Design review of an antibody Fv against ribosomal protein bS16

The site on bS16, a small ribosomal subunit protein from the Terrabacteria group, mixes hydrophobic side chains with acidic and basic ones across its strands and an adjoining helix. A binder has to cover the nonpolar surface without stripping water from charges and leaving them unpaired. All structures and binding effects described here are predicted by computation, and none is measured in a laboratory.

Target sequence: MIKLRLRRMGAKKQPHYRIVAAEARSPRDGRFIEVVGYYNPKTNPATVKVNAERAKYWLDHGAQPTETVRTLLVRTGVLPGRVNGAPAPAEESPAETSTTEESATEE

Starting Fv: VH: QVQLVQSGAELKKPGSSVKVSCKASGYTISGYAINWVKQAPGQGLEWIGRIDNFFDDIHYNQDFKDKATLTVDKSTNTAYMELSSLRSEDTAVYYCARRGKYGTGDWGQGTLVTVSS VL: DIQMTQSPSTLSASVGDRVTITCKASENIKKLLSWYQQKPGKAPKLLIYGASNLHTGVPSRFSGSGSGTDFTLTISSLQPDDFATYYCGQEMFNRLTFGQGTKVEVK

In silico complex, binder last:
């Protein structure tokens, strides 16, 4: 089973995270398949960058996000939000964060 | 829509260096990984490395770690590969290719680098 | 590193033949295998991704199968446009590793 999970990459007391596709049995610091996102909780607002196409590829092929990653994917519009603990219909989500707006994309 | 256009053919002397460009259009280059691939005359495809400037993630084939340097210039939407200390065995066509949703599906037209004394 | 072994290296066939090319990975790569077609003087063209999914614009006579370590590309009825060199490639673990290629040529 493949998971989308956080992998820590920050040094000392400044944790930065990659969002990675990895085998569920793989250690958190072990091999992973690819990076699909970045998360820095220390910025205000927190920085979330997601390669939406690669994240959707893994989700379409049965990858399971951890609860934290699921929240980040909802914030960036990759996944719909939840309604009373169940996945919501494909309604618009609040666009307070967007990979296009917060990414290194040249717009 | 997605297009990668590489710089033109190069004729170089042994010991020199070359910098091959790969200009992207139809998308923002820093949002996706770029693979670089070597194909020597009559030979197969050999992976050089991959750069994903969005995540500060660069990986090299061990055989190229002292030969190739990969960079991205966001301001010109262009990826670069520099080959150093050129030798005759570096004569090849070099490709850049974008890793998109479905894998590495968008390829540049190739750049012939010829190294001759 | 993961090594990819293709067979055969060269295959002679006639228009209308069923052509089968195999690719073996040195370790389990699940279904993370792509097939490429290359003609002389041209860049490689992605045919199949995820072991069995046809890329956009690829004729339905091409099909892929397999998972784990053993993969097959099949051309159900070879056409004149299909004489080319074919490569398998895998992108697991932040690398892109190609097989050595299979040249399909006129019998």
């Amino acid at each position: 089973m493949i998971k989308l999970r956080l992998r820590r990459m920050g040094a000392k007391k400044q944790p930065h995270y990659r969002i990675v596709a990895a085998e569920a049995r793989s250690p958190r610091d072990g091999r992973f398949i690819e990076v699909v996102g970045y998360y820095n909780p220390k910025t205000n607002p927190a920085t979330v960058k997601v390669n939406a196409e690669r994240a959707k590829y893994w989700l379409d092929h049965g990858a399971q996000p951890t609860e934290t990653v699921r929240t980040l994917l909802v914030r960036t519009g990759v996944l719909p939000g939840r309604v009373n603990g169940a996945p919501a219909p494909a309604e618009e989500s609040p666009a307070e964060t967007s990979t296009t707006e917060e990414s290194a994309t040249e717009e | 829509q997605v297009q990668l256009v590489q710089s033109g053919a190069e004729l170089k002397k042994p010991g020199s260096s070359v910098k091959v460009s790969c200009k992207a259009s139809g998308y923002t280059i820093s949002g996706y990984a770029i693979n670089w691939v070597k194909q020597a005359p009559g030979q197969g495809l050999e992976w050089i490395g991959r750069i994903d400037n969005f995540f500060d993630d660069i990986h090299y084939n061990q055989d190229f770690k002292d030969k190739a340097t990969l960079t991205v210039d966001k301001s010109t939407n262009t990826a670069y590969m520099e080959l150093s200390s050129l030798r005759s065995e570096d004569t090849a066509v070099y490709y850049c290719a974008r890793r998109g949703k479905y894998g590495t599906g968008d390829w540049g037209q190739g750049t012939l680098v010829t190294v001759s004394s | 590193d993961i090594q990819m072994t293709q067979s055969p290296s060269t295959l002679s066939a006639s228009v209308g033949d069923r052509v089968t090319i195999t690719c073996k990975a040195s370790e389990n790569i699940k279904k993370l295998l792509s097939w490429y077609q290359q003609k002389p003087g041209k860049a490689p063209k992605l045919l199949i991704y995820g072991a069995s999914n046809l890329h956009t614009g690829v004729p339905s006579r091409f099909s892929g199968s397999g998972s784990g370590t053993d993969f097959t590309l099949t051309i159900s009825s070879l056409q004149p446009d299909d004489f080319a060199t074919y490569y398998c490639g895998q992108e697991m673990f932040n690398r892109l590793t190609f097989g050595q290629g299979t040249k399909v040529e006129v019998k």

Numbering is sequential along each chain. The starting Fv is the first lead, and each mutant is made from, and compared with, the current lead.

1. With heavy phenylalanine 54 to leucine and light lysine 30 to tyrosine, the mutant is predicted to bind the target far better. The starting Fv cannot be placed reliably on the target. Now heavy Leu54 rests against target Lys49 and Asn51, while light Tyr30 hydrogen-bonds to target Glu23 and lies against Ile33. The substitutions arrive together, so neither takes the credit alone, and both carry forward.

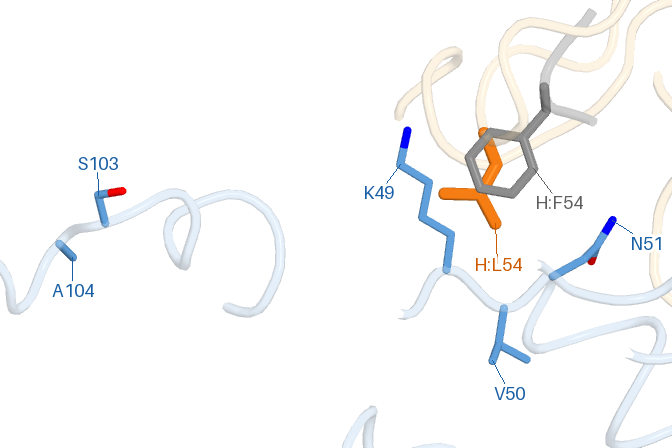
Heavy phenylalanine 54 to leucine, with the old side chain gray, the new one orange, and target residues including Lys49, Val50 and Asn51 blue. The close-ups each come from a single predicted structure, whose polar contacts are dashed; the text goes by what most predictions agree on, which may be fewer bonds.

2. On changing light histidine 55 to tyrosine, predicted binding improves. Neither side chain keeps a consistent contact with the target, and although the Fv shifts position, the contacts do not explain the gain. Light Tyr55 joins the current lead.

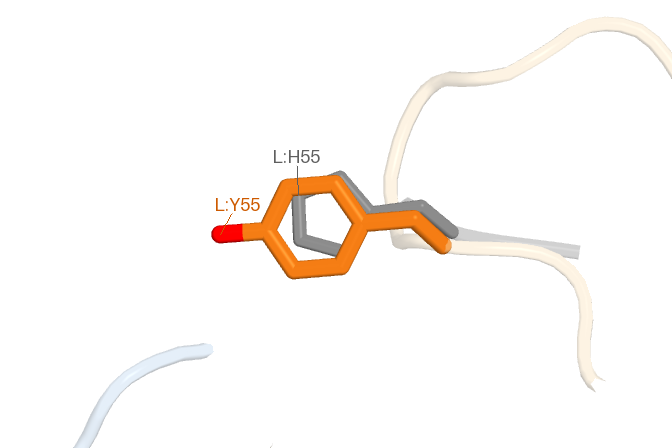
Light histidine 55 to tyrosine, with the old binder laid onto the new pose and no target residue near enough to draw.

3. Carrying heavy leucine 54 to tyrosine, the binder is severely impaired in modelled binding. The leucine touches target Asn51, whereas the mutant has no dependable pose. A large, rigid ring may fit poorly where a branched aliphatic side chain sits. Leucine stays.

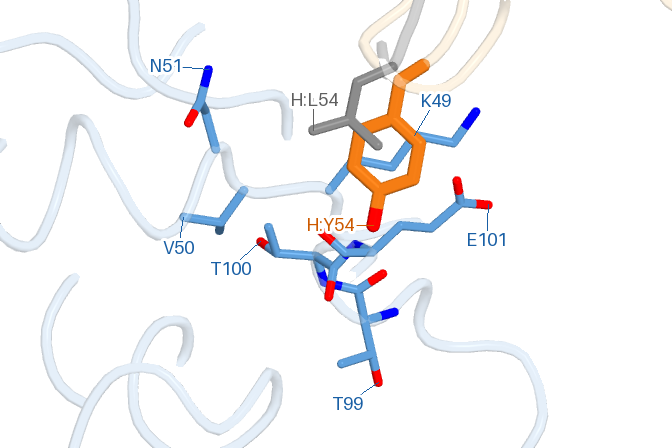
Heavy leucine 54 to tyrosine, laid onto the earlier pose beside target Lys49, Val50 and Asn51.

4. The heavy tyrosine 102 to leucine mutant is expected to perform on par with the current lead. The pose moves, but neither residue steadily engages the target, which plausibly makes the ring dispensable. The substitution is not kept.

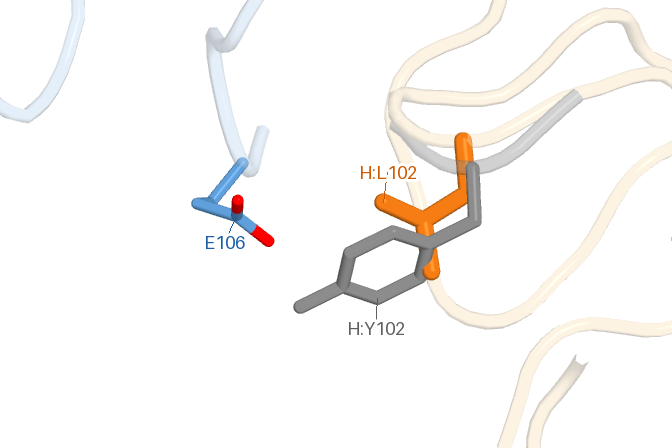
Heavy tyrosine 102 to leucine, with target Glu106.

5. Given heavy arginine 98 to lysine, the binder is predicted to bind much as before. The arginine has no lasting target contact in this lead, while the lysine forms a salt bridge with target Glu53 in a shifted pose. Heavy Tyr32, Arg99 and Lys101 gain contacts with target Glu53, Glu34 and Arg54, respectively, but heavy Phe55 leaves target Lys49 and light Tyr30 leaves target Ile2. Gains and losses may cancel, and arginine stays.

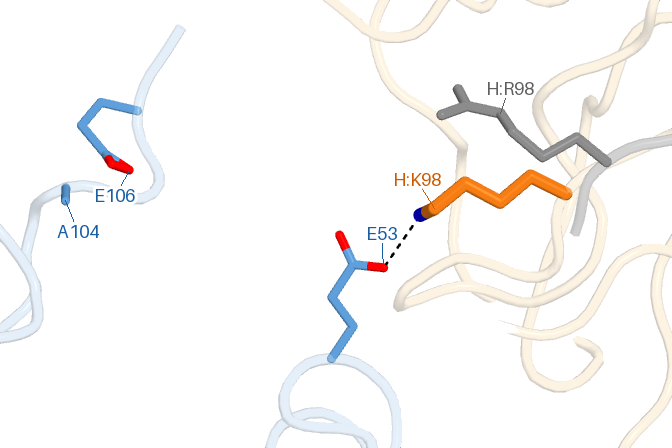
Heavy arginine 98 to lysine, with target Glu53, Ala104 and Glu106.

6. The computed verdict on heavy tyrosine 32 to phenylalanine with heavy leucine 54 to phenylalanine is much worse binding. Beforehand, heavy Tyr32 has no stable contact and heavy Leu54 touches target Asn51; afterward, the Fv's placement is uncertain. Mutant 3 makes the ring at position 54 the likelier cause, though this pair cannot separate the effects. Both are dropped.

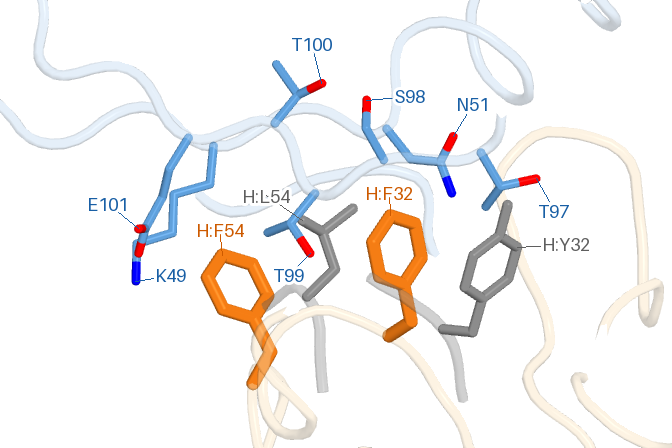
Heavy tyrosine 32 to phenylalanine and leucine 54 to phenylalanine, with target residues including Lys49 and Asn51.

7. With heavy arginine 98 to asparagine, the mutant is predicted to bind far worse. The pose changes, but neither residue holds a target contact, so no broken bond at this position explains the drop. Since lysine is tolerated, a long, positive side chain may help shape the loop or attract nearby acidic groups. Arginine remains.

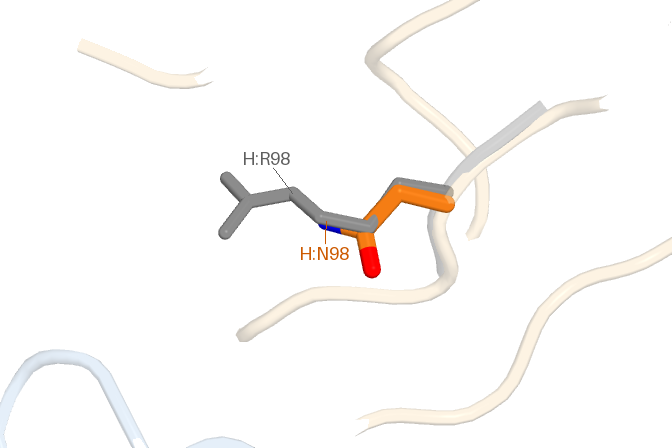
Heavy arginine 98 to asparagine, with the old binder laid onto the new pose and no target residue within drawing range.

8. On changing heavy lysine 101 to tyrosine, modelled binding improves. The lysine simply leans on target Glu53. In a shifted pose, the tyrosine lies along the target helix against Glu53, Lys56, Tyr57 and Asp60, hydrogen-bonds to Asp60, and makes backbone hydrogen bonds with Glu53 and Arg54. Its ring probably suits the nonpolar parts of these side chains while its hydroxyl reaches the acid. Heavy Tyr32 also gains packing and a hydrogen bond with target Glu53, and heavy Leu54 reaches target Val50. This mutant becomes the current lead.

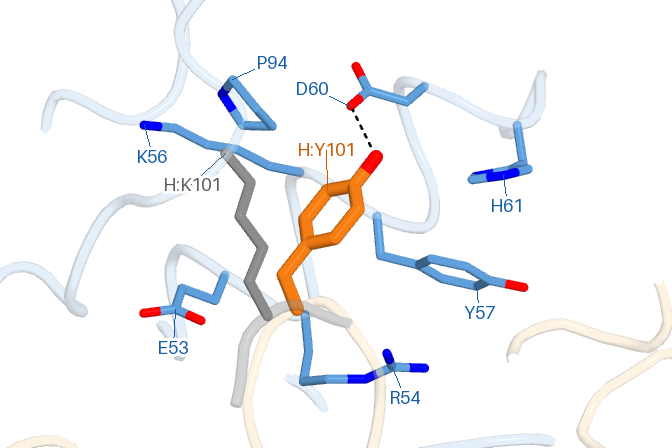
Heavy lysine 101 to tyrosine, with the old binder laid onto the new pose near target Glu53, Arg54, Lys56, Tyr57 and Asp60.

9. Carrying light glycine 50 to valine, the binder is greatly impaired in predicted binding. The glycine only grazes target Tyr57. Valine packs against that ring, but light Asn94 loses its hydrogen bond to the backbone of target Val35. The added bulk may hold the surfaces apart, costing more than the new contact returns. Glycine stays.

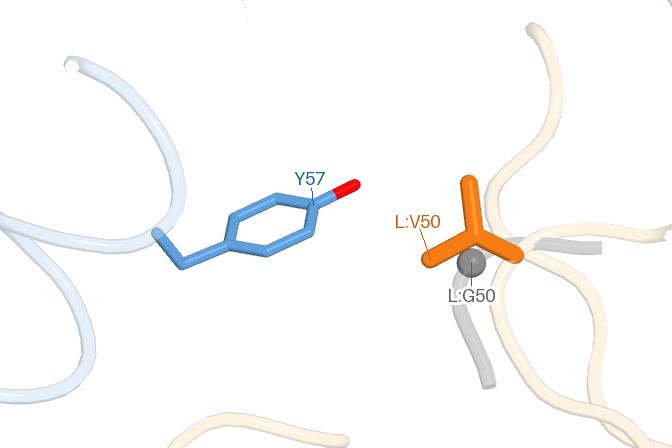
Light glycine 50 to valine, with target Tyr57.

10. The light leucine 32 to tyrosine mutant is expected to perform worse than the current lead. Either side chain meets target Ile33 and Trp58, but with tyrosine, heavy Leu54 parts from target Asn51 and light Tyr30 from target Ile33. The larger ring seems to disturb packing elsewhere without finding new partners. Leucine is retained.

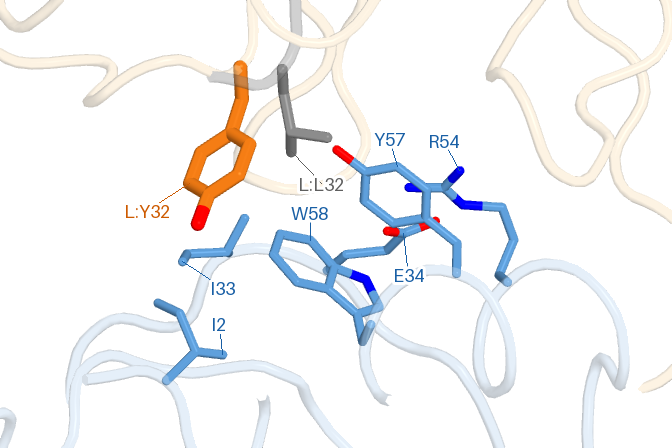
Light leucine 32 to tyrosine, with target residues including Ile33, Tyr57 and Trp58.

11. Given heavy tyrosine 101 to isoleucine, the binder is predicted to bind far less readily. Isoleucine keeps only the packing against target Glu53, giving up the tyrosine's hydrogen bonds and its reach along the helix. Heavy Tyr32 also releases target Glu53, and heavy Leu54 loses its backbone hydrogen bond with target Lys49. Hydrophobicity alone appears insufficient here, and tyrosine stays.

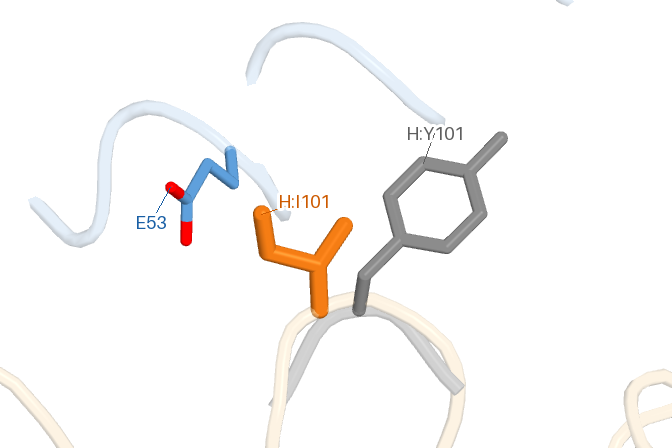
Heavy tyrosine 101 to isoleucine, with the old binder laid onto the new pose beside target Glu53.

12. The computed verdict on heavy arginine 99 to histidine is roughly steady binding. Arginine forms a salt bridge with target Glu34 but sits near the like charge of target Arg54. Histidine hydrogen-bonds to both and rests against that arginine, while heavy Leu54 and Phe55 lose, respectively, a backbone hydrogen bond and packing with target Lys49. Relief of repulsion may balance the losses. The lead is unchanged.

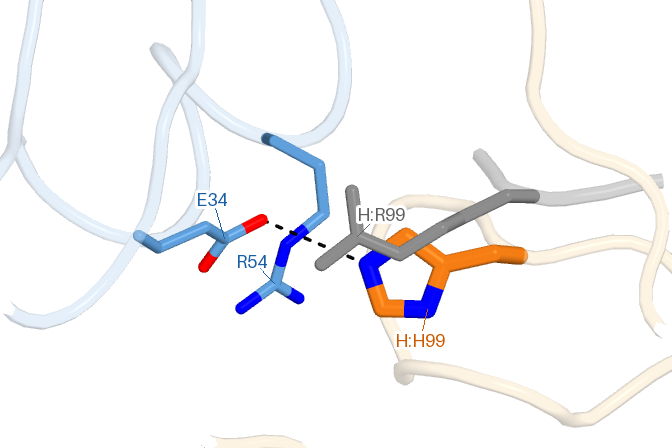
Heavy arginine 99 to histidine, with target Glu34 and Arg54.

13. With light leucine 32 to threonine, the mutant is predicted to bind about the same. The smaller residue still touches target Trp58 but no longer Ile33. Hydrogen bonds from light Tyr30 to target Glu23 and from light Asn94 to the target Val35 backbone also disappear. The contacts do not explain why this costs so little, and the result suggests that losing the light Asn94 bond cannot alone account for mutant 9. Leucine stays.

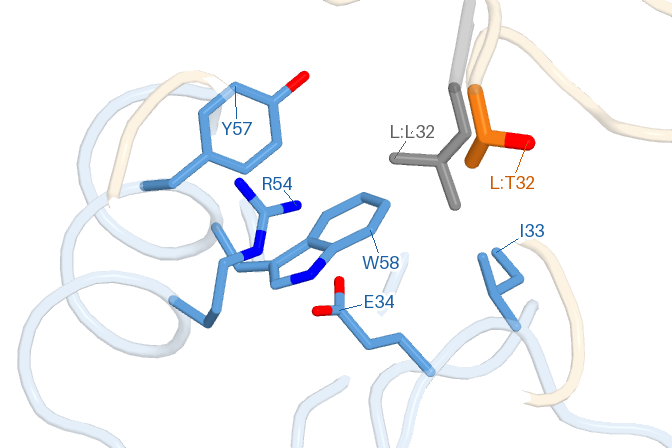
Light leucine 32 to threonine, with target residues including Ile33 and Trp58.

14. On changing heavy tyrosine 101 to tryptophan, predicted binding suffers badly. The tyrosine's fit along the target helix gives way to a complex with no trustworthy arrangement. Tryptophan is bulkier and lacks the hydroxyl, so, taken with isoleucine, it suggests a need for tyrosine's particular shape and polar tip. The substitution is dropped.

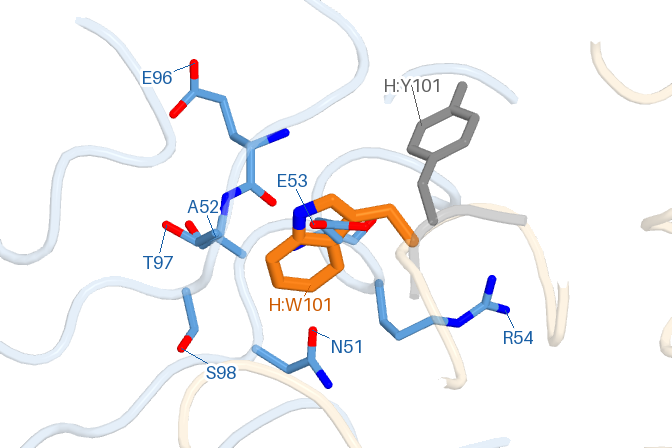
Heavy tyrosine 101 to tryptophan, laid onto the earlier pose near target Asn51, Ala52, Glu53 and Arg54.

15. Carrying heavy glycine 100 to valine, the binder is sharply impaired in modelled binding. The backbone hydrogen bond with target Arg54 survives, but the Fv moves. Light Leu32 gains target Tyr57, while heavy Arg98 loses the salt bridge it makes in this lead with target Glu53. Heavy Leu54 loses its backbone bond with target Lys49, and light Tyr30 leaves target Ile33. The loop probably needs glycine's small size or backbone freedom, and glycine remains.

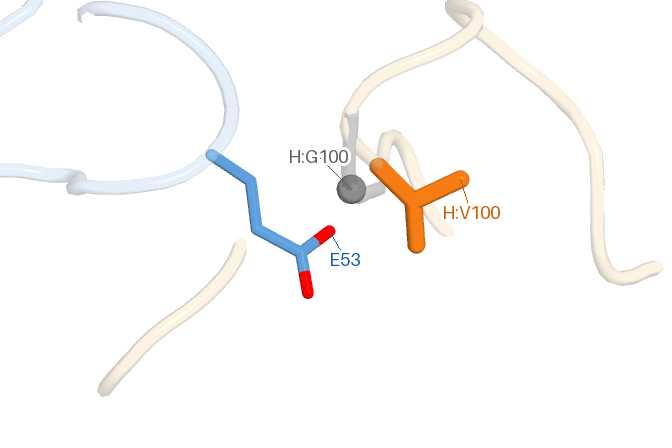
Heavy glycine 100 to valine, with target Glu53.

16. The heavy arginine 98 to lysine mutant, now made alongside heavy Tyr101, is expected to perform on par with the current lead. Both side chains form a salt bridge with target Glu53, suggesting that either positive group serves. Arginine is kept.

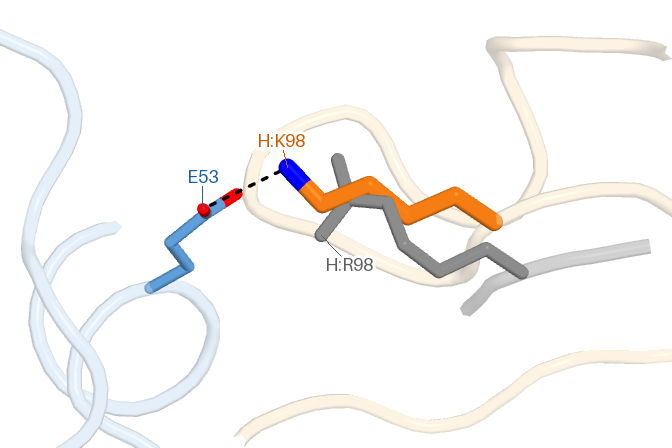
Heavy arginine 98 to lysine, with target Glu53.

17. Given heavy phenylalanine 55 to tryptophan and light tyrosine 30 to lysine, the binder is predicted to bind about as before. Tryptophan keeps the contacts with target Val36, Gly37 and Tyr38 and trades Lys49 for Val35 and Asn51, while heavy Leu54 loses target Asn51. Light Lys30 still lies against target Glu23 and Ile33, with a salt bridge replacing the hydrogen bond to Glu23. Each substitution seems to preserve its position's role, though opposing effects could be hidden. Neither carries forward.

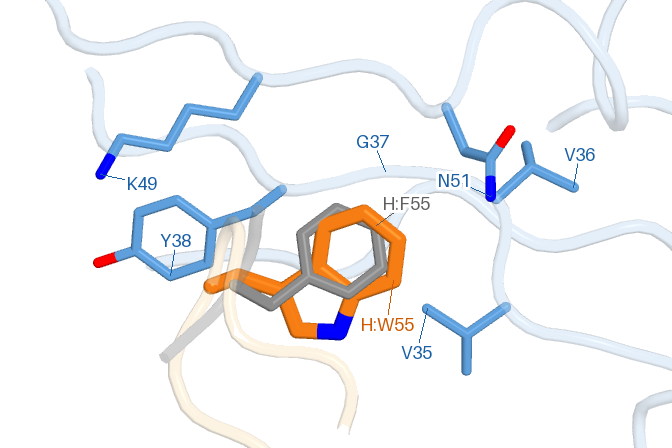
Heavy phenylalanine 55 to tryptophan, with target Val35, Val36, Gly37, Tyr38, Lys49 and Asn51.

The best design overall is mutant 8, which differs from the start by heavy Leu54 and Tyr101 and light Tyr30 and Tyr55. Its interface is modelled with confidence, and it is predicted to bind far better than the starting Fv.

Final Fv: VH: QVQLVQSGAELKKPGSSVKVSCKASGYTISGYAINWVKQAPGQGLEWIGRIDNLFDDIHYNQDFKDKATLTVDKSTNTAYMELSSLRSEDTAVYYCARRGYYGTGDWGQGTLVTVSS VL: DIQMTQSPSTLSASVGDRVTITCKASENIYKLLSWYQQKPGKAPKLLIYGASNLYTGVPSRFSGSGSGTDFTLTISSLQPDDFATYYCGQEMFNRLTFGQGTKVEVK

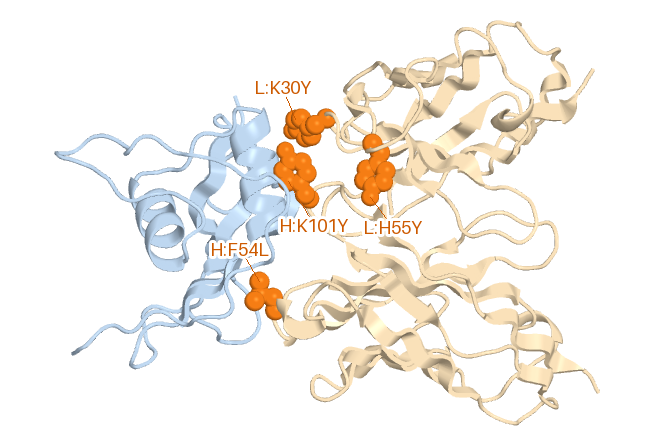
The whole final complex, with the target pale blue, the binder pale orange, and side chains that differ from the start as orange spheres.

Along the target helix, the predictions favor tyrosine at heavy 101, glycine at heavy 100, and arginine or lysine at heavy 98. Heavy Tyr32 adds a hydrogen bond to target Glu53, and light Tyr49 meets target Tyr57. Heavy 99, between target Glu34 and Arg54, accepts arginine or histidine.

On the strands, they favor leucine at heavy 54 and an aromatic residue at heavy 55, with heavy Asp56 pairing with target Lys49. Light Tyr30, Leu32 and Met92 gather around target Ile33, although threonine is tolerated at light 32, as is lysine at light 30 alongside heavy Trp55. Light Phe93 and Asn94 bond to the target backbone and light Glu27 pairs with target Arg31, but these positions are untested. Tyrosine is favored at light 55 without an evident contact.

The predictions disfavor aromatic rings at heavy 54, tyrosine at light 32, asparagine at heavy 98, isoleucine or tryptophan at heavy 101, and valine in place of glycine at heavy 100 or light 50. Added bulk appears most useful where it both fits the surface and brings a polar partner for the target's charges.